The target is a nucleoplasmin-like domain-containing protein from Trichomonas vaginalis.

Target sequence: MSVFRMSVQGGQTVPIEFKSFMMVTISKGILLRRPDPSKQVIITIKYTPLPNQTQPQTSETSDILATFEPGKDEVKIENMYYDTMNPKIVVPEGVEIKFEGNFVASESFIDEDEEENDESTETPEDEEDDEFQDEESEA

Starting nanobody, numbered sequentially along the chain: QVQLVESGGGLVQPGGRLRLSCAASGFTIYDYNMQWYRQSPGTERELVAAIPRRLDVADYGDSVKGRFTISRDNAKTTVYLEMNSLKPEDTATYYCSARRGRRRYWGRGTQVTVSS

Modelled complex:
Amino acid sequence: MSVFRMSVQGGQTVPIEFKSFMMVTISKGILLRRPDPSKQVIITIKYTPLPNQTQPQTSETSDILATFEPGKDEVKIENMYYDTMNPKIVVPEGVEIKFEGNFVASESFIDEDEEENDESTETPEDEEDDEFQDEESEA
Amino acid sequence: QVQLVESGGGLVQPGGRLRLSCAASGFTIYDYNMQWYRQSPGTERELVAAIPRRLDVADYGDSVKGRFTISRDNAKTTVYLEMNSLKPEDTATYYCSARRGRRRYWGRGTQVTVSS
Repeated sequence: MSVFRMSVQGGQTVPIEFKSFMMVTISKGILLRRPDPSKQVIITIKYTPLPNQTQPQTSETSDILATFEPGKDEVKIENMYYDTMNPKIVVPEGVEIKFEGNFVASESFIDEDEEENDESTETPEDEEDDEFQDEESEA
Repeated sequence: QVQLVESGGGLVQPGGRLRLSCAASGFTIYDYNMQWYRQSPGTERELVAAIPRRLDVADYGDSVKGRFTISRDNAKTTVYLEMNSLKPEDTATYYCSARRGRRRYWGRGTQVTVSS
């Protein structure tokens, strides 16, 4: 696990660079320069959702990464992106911004769907065969 | 019962190629993170290739990227590792692994030796 930092000057779309088996968690945005102090600044991120059986074809999409209201130049972010999503941060003209977060091992986070796994409620007694969500009563 | 059985290892010259197979039984491989690890004597196991559960993407360790390809055949319940441009440094026991949450299964491994 290592620190993620990225500083971007405006008018650019900047890819996030990864090492193998990593994902990035972005936890903070710090706005260094805004073109109009009375207007909000919105930072977007482009990425390609990972394909799966339900969505075997995916294409690049855009989401809001951070919104900086007037007078608020620091925001908390709780976003995660995998290397294979090819994430790119889009920074508007006249904006200078810094992002902070961490690179973490994607092996641990590739399995994040386990919280959504409803294959059953896996008390220790009934979960021997279930690839289950009963994680607090490991027996 | 869950079982993973690797095959396809052997002795090969530098620059050669091998294809490893991991035959799985007792579970649906699409629902598990499927991984290849390798280990040389005196070292820790190293993750070399992975396909996440329920996703159709792969990632690779830096030392094998561009040379190795992992693939998954859900109908045959088998995971493959195509190894090209093999180097002496690739000599190791290769293990197939299936992981989902706290559940992890290992095969017994197959030996790959790259030597003149």

All structures and binding outcomes here are computed, and none has been measured.

## Design 1: positions 52, 59 and 100

The binder's mutations are P to L at position 52, D to Y at 59 and R to D at 100. P52 has no lasting contact, D59 packs on target F21 and hydrogen-bonds to its backbone, and R100 rests against target N117. The model predicts a much weaker interface, with no reliable pose. An added carboxylate may be unwelcome beside the target's acidic tail.

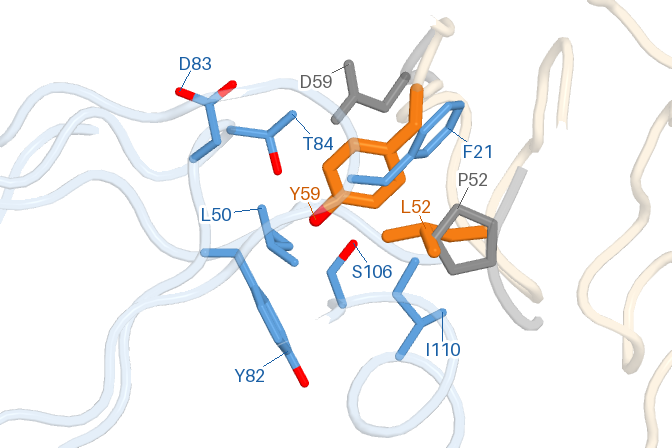
Superposed view of binder D59Y and P52L near target F21, D83 and I110, with old side chains gray, new ones orange and target residues blue. Throughout, dashed lines are the polar contacts of just the one model drawn; the description keeps to bonds found in a majority of the models.

## Design 2: positions 56 and 103

D becomes L at position 56 in CDR2, and R becomes K at 103 in CDR3. D56 shares a backbone hydrogen bond with target P51, while R103 has no regular partner. Predicted binding is improved, making this the running best. In a shifted pose, L56 keeps the bond and packs on target P51, N52 and P56, whereas K103 only grazes target E116. Leucine plausibly suits this proline-rich loop better than a charge does.

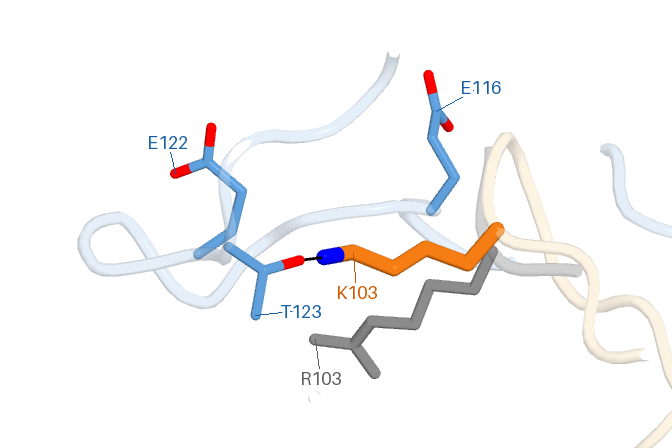
Superposed view of binder R103K near target E116, E122 and T123.

## Design 3: positions 59, 99 and 103

The mutations are D to M at position 59, R to Y at 99 and K to R at 103. D59 now touches target T84 as well as F21, R99 forms a salt bridge with target E107, and K103 skims E116. The modelled complex is weaker. M59 retains only the F21 packing, Y99 hydrogen-bonds to target D111, and R103 finds no partner. Losing the E107 bridge, and another from binder R53 to D111, may explain the decline.

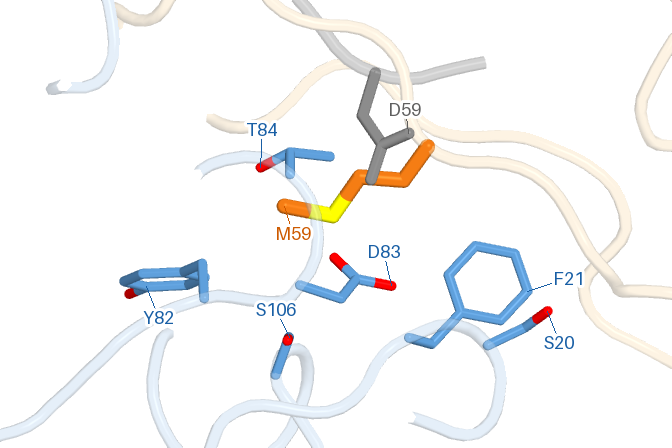
Binder D59M near target F21, D83 and T84.

## Design 4: positions 54, 56 and 102

R changes to Q at position 54, L to S at 56 and R to H at 102. R54 brushes target N52, L56 lies on the proline-rich loop, and R102 is free. The binder likely ranks far below the running best and cannot be placed reliably. Lost leucine packing and reduced positive charge could both contribute.

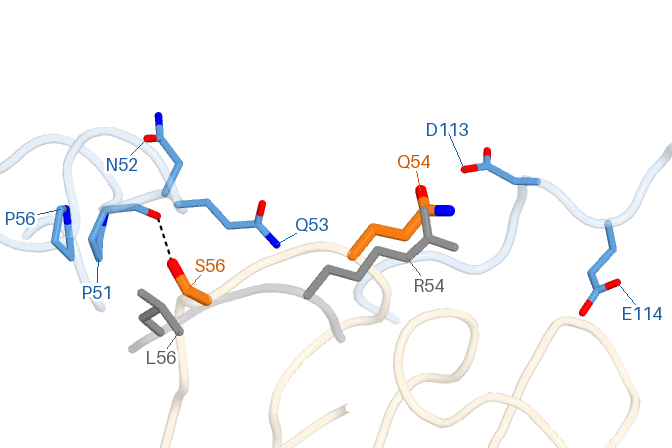
Binder L56S and R54Q near target P51, N52 and D113.

## Design 5: positions 33 and 52

This design takes N to S at position 33 and P to S at 52, where neither original residue consistently touches the target. It is predicted to be much the weaker binder, with an uncertain pose. Contacts offer no explanation, though proline may help shape CDR2.

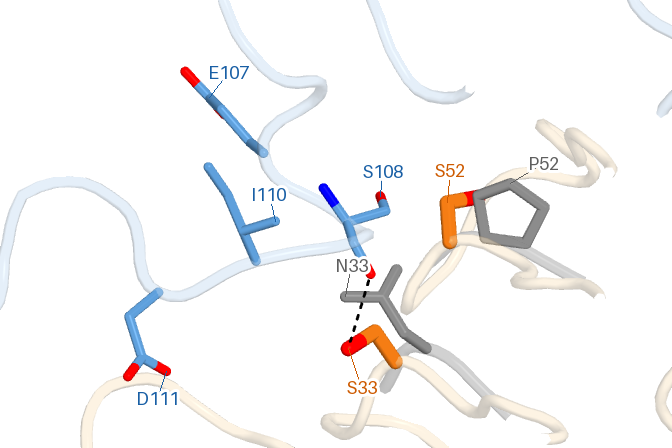
Binder N33S and P52S near target E107, I110 and D111.

## Design 6: positions 56 and 102

L becomes M at position 56, which packs on target P51, N52 and P56, and R becomes N at the unengaged position 102. The model estimates diminished binding. N102 reaches target N117 and M56 preserves the packing, but the backbone bond to P51 disappears, as does binder R53's bridge to target D111. Packing alone seems insufficient.

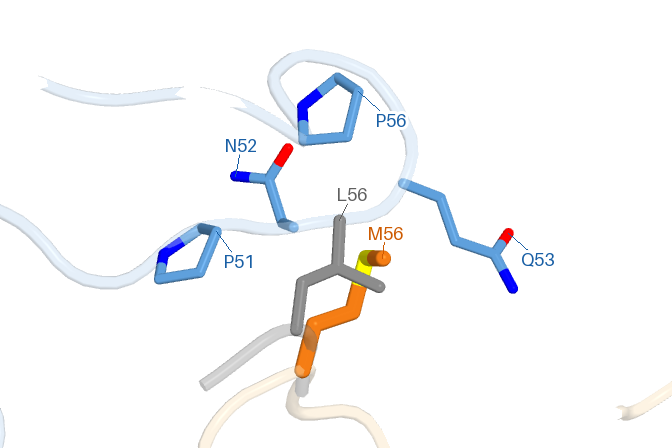
Binder L56M near target P51, N52 and P56.

## Design 7: positions 30 and 57

The mutations are Y to N at position 30 and V to M at 57. Y30 packs on target Q53 and hydrogen-bonds to its backbone, while V57 touches target T84. According to the model, the interface weakens. M57 adds target L50 and Y82, but N30 scarcely reaches Q53, suggesting that the tyrosine's hold outweighs the extra packing.

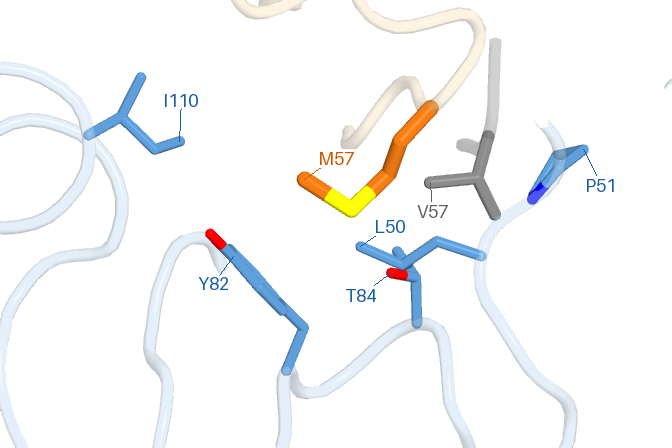
Binder V57M near target L50, Y82 and T84.

## Design 8: positions 55 and 59

L changes to I at position 55, which rests on target L50, and D to N at 59, which lies near the like-charged target D83. Predicted binding is severely impaired, and no dependable pose emerges. Removing a possible repulsion does not suffice, and the cause remains unclear.

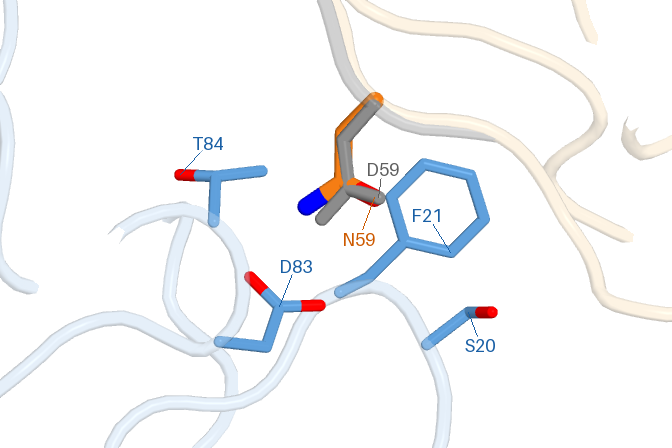
Superposed view of binder D59N near target F21, D83 and T84.

## Design 9: positions 54 and 99

R becomes G at position 54, which lightly touches target N52, and R becomes H at 99, the partner of target E107. The complex is expected to be far weaker, and its arrangement is unresolved. Histidine, shorter and mostly neutral, is probably a poor partner for glutamate.

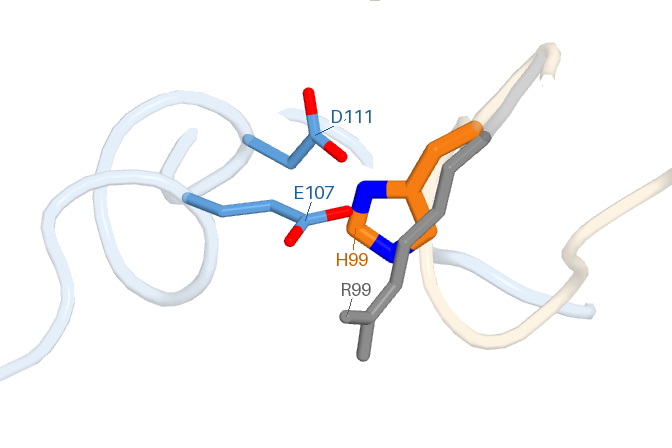
Superposed view of binder R99H near target E107 and D111.

## Design 10: positions 33 and 59

Here N goes to L at position 33, which lacks a steady contact, and D to G at 59, which touches target F21 and T84. The binder likely falls well below the running best, without a convincing pose. Glycine leaves no side chain for that patch, a plausible contributor.

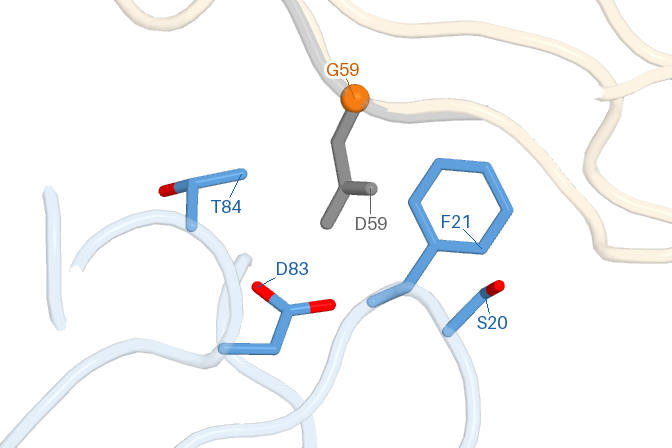
Superposed view of binder D59G near target F21, D83 and T84.

## Design 11: positions 35, 59 and 99

The mutations are Q to R at position 35, D to K at 59 and R to F at 99. Q35 grazes target E107, R99 pairs with it, and D59 sits near target D83. This is predicted to be a far weaker binder, with no trustworthy pose. New positive charges near those acids apparently cannot compensate for the side chains removed.

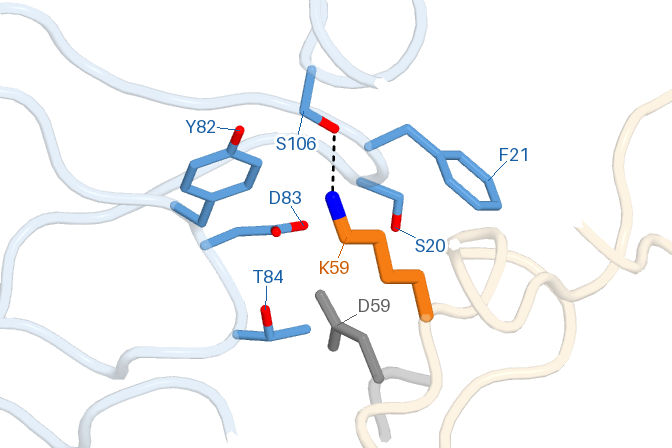
Binder D59K near target F21, D83 and T84.

## Design 12: positions 33 and 53

N becomes S at the unengaged position 33, and R becomes L at 53, which forms salt bridges with target D111 and D113. The model estimates reduced binding. Neither new residue holds the target, and the lost charge pairing is the likeliest reason.

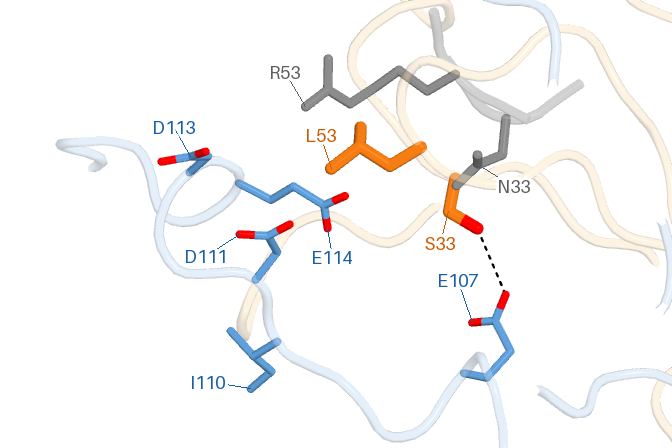
Binder R53L and N33S near target E107, D111 and D113.

## Design 13: positions 53 and 56

R changes to Y at position 53, which bridges to target D111 and D113, and L to I at 56, on the proline-rich loop. The model indicates a weaker interface. Y53 merely brushes D111, and I56 loses target N52 and the backbone bond to P51. Binder Y30 also loses its bond to target Q53, so several anchors appear to loosen together.

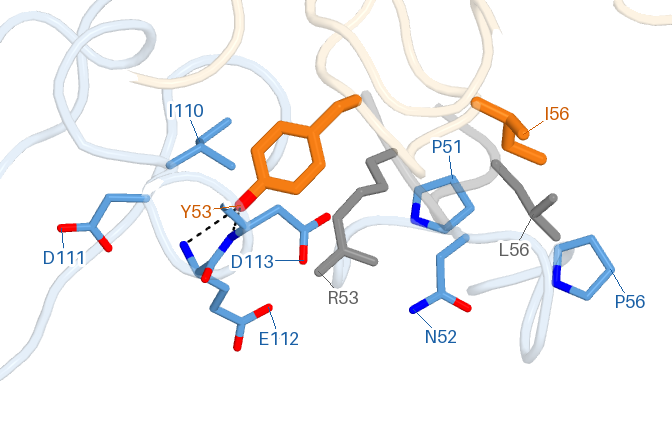
Binder L56I and R53Y near target P51, P56, D111 and D113.

## Design 14: positions 33 and 59

The mutations are N to D at position 33, which has no stable partner, and D to F at 59, against target F21 and T84. Computed binding is greatly impaired, leaving the pose undetermined. D33 may be repelled by nearby target acids, and phenylalanine's side chain cannot hydrogen-bond to F21.

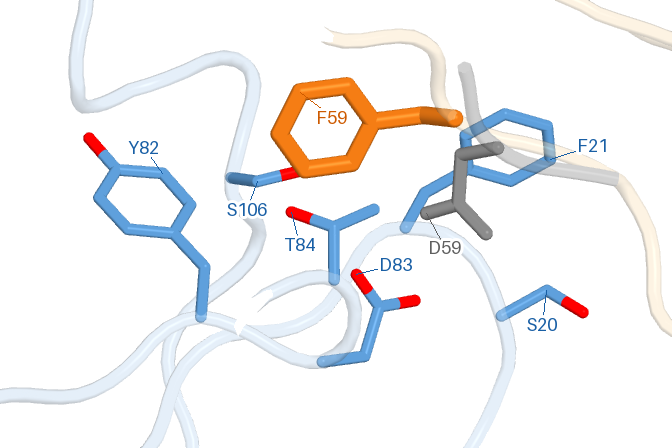
Binder D59F near target F21, D83 and T84.

## Design 15: positions 50 and 103

A becomes M at position 50, which packs on target F21, and K becomes R at 103, which skims target E116. The predicted complex is tighter, and both mutations enter the running best. M50 stays on F21, R103 grazes target D118 and T121, and binder R53 loses its bridge to target D113. Methionine may cover the aromatic ring better, but the contacts do not clearly explain the gain.

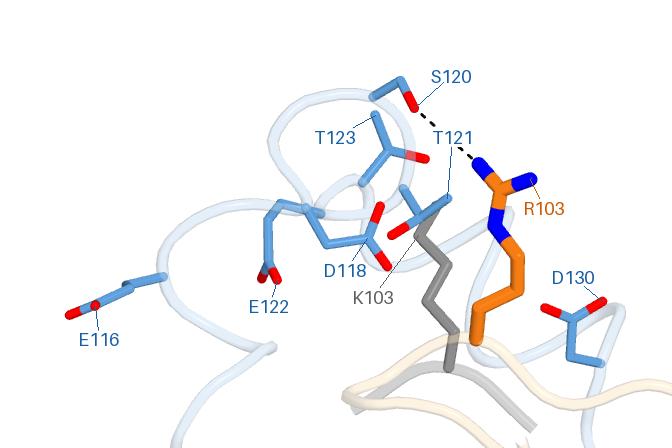
Binder K103R near target E116, D118 and T121.

## Design 16: positions 52, 57 and 59

P changes to V at position 52, V to Y at 57 and D to H at 59. P52 makes no regular contact, V57 touches target T84, and D59 packs on F21 and T84. The binder likely ranks far beneath the running best, with no credible pose. Two rings may crowd the T84 patch, or CDR2 may need its proline.

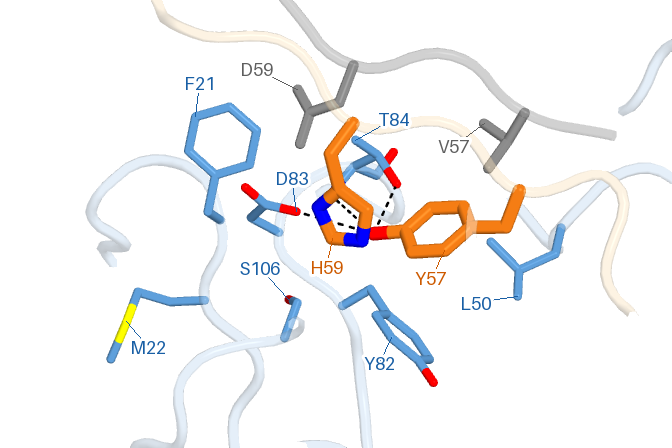
Binder D59H and V57Y near target F21, Y82 and T84.

## Design 17: positions 30 and 59

Y becomes D at position 30, which holds target Q53, and D becomes L at 59, on target F21 and T84. This variant is expected to bind much more weakly. L59 keeps that packing, but D30 hardly reaches Q53, and binder M50 slides from F21 to target E107. Losing both the tyrosine anchor and methionine's aromatic partner probably contributes.

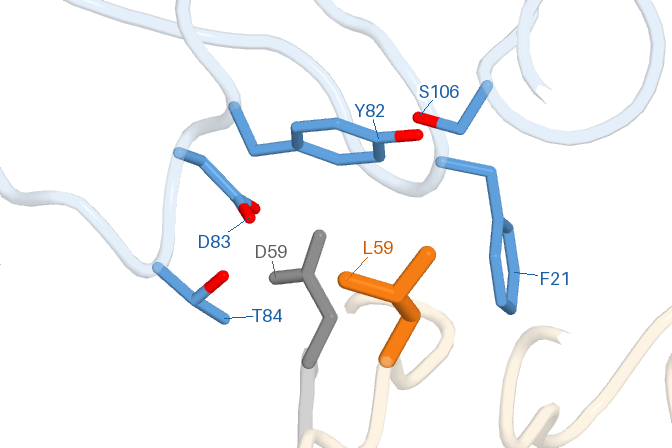
Binder D59L near target F21, D83 and T84.

## Design 18: positions 26, 32 and 55

The mutations are G to Y at position 26, Y to G at 32 and L to V at 55. Only L55 steadily touches the target, at L50. The model estimates stronger binding, and all three are kept. V55 stays on L50, while Y26 and G32 make no lasting contact. As the pose shifts, binder R99 gives up its bridge to target E107, but binder N33 hydrogen-bonds to that residue's backbone, L47 packs against it, and M50 reaches target S106. The benefit seems indirect and cannot be assigned to one mutation.

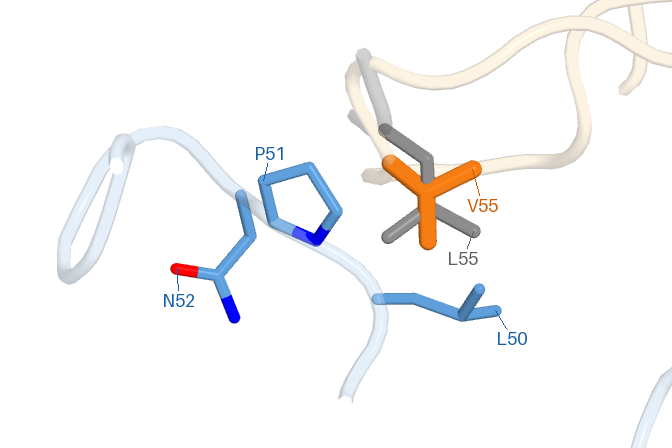
Binder L55V near target L50, P51 and N52.

## What the predictions favor

Design 18 is the best overall, predicted to bind far better than the starting nanobody, with moderate confidence in its interface. It carries Y26, G32, M50, V55 and L56, with position 103 restored to arginine.

Final sequence: QVQLVESGGGLVQPGGRLRLSCAASYFTIYDGNMQWYRQSPGTERELVAMIPRRVLVADYGDSVKGRFTISRDNAKTTVYLEMNSLKPEDTATYYCSARRGRRRYWGRGTQVTVSS

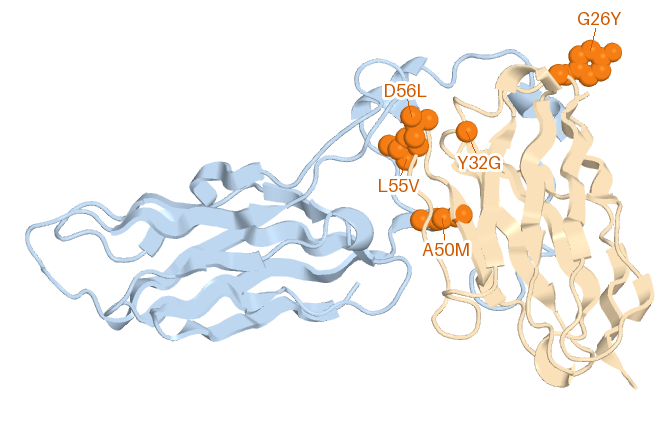
The final complex, with the target pale blue, the binder pale orange and side chains that differ from the start as orange spheres.

The predictions favor nonpolar side chains at two target sites. Binder V55, L56 and V57 cover the loop from target L50 to P56, with L56 keeping a backbone bond to P51 and Y30 holding Q53. Binder L47 and M50 cover target F21, flanked by hydrogen bonds from D59 to F21 and from Y60 and D62 to target S20.

Along the acidic tail, they favor arginine and other hydrogen-bond donors. Binder R53 and R54 pair with target D113, and R104 with E107, which also receives bonds from N33 and Y37. R99 bonds to the target backbone at E107 and F109, and R103 reaches target S120 to T123.

They argue against replacing Y30, N33, P52, R53, L56, D59 or R99, and against adding acidic residues near the tail. Every design that replaces D59 is predicted to bind worse, despite its like-charged neighbour, target D83. Because mutations always come in combination, these preferences remain inferences about individual positions.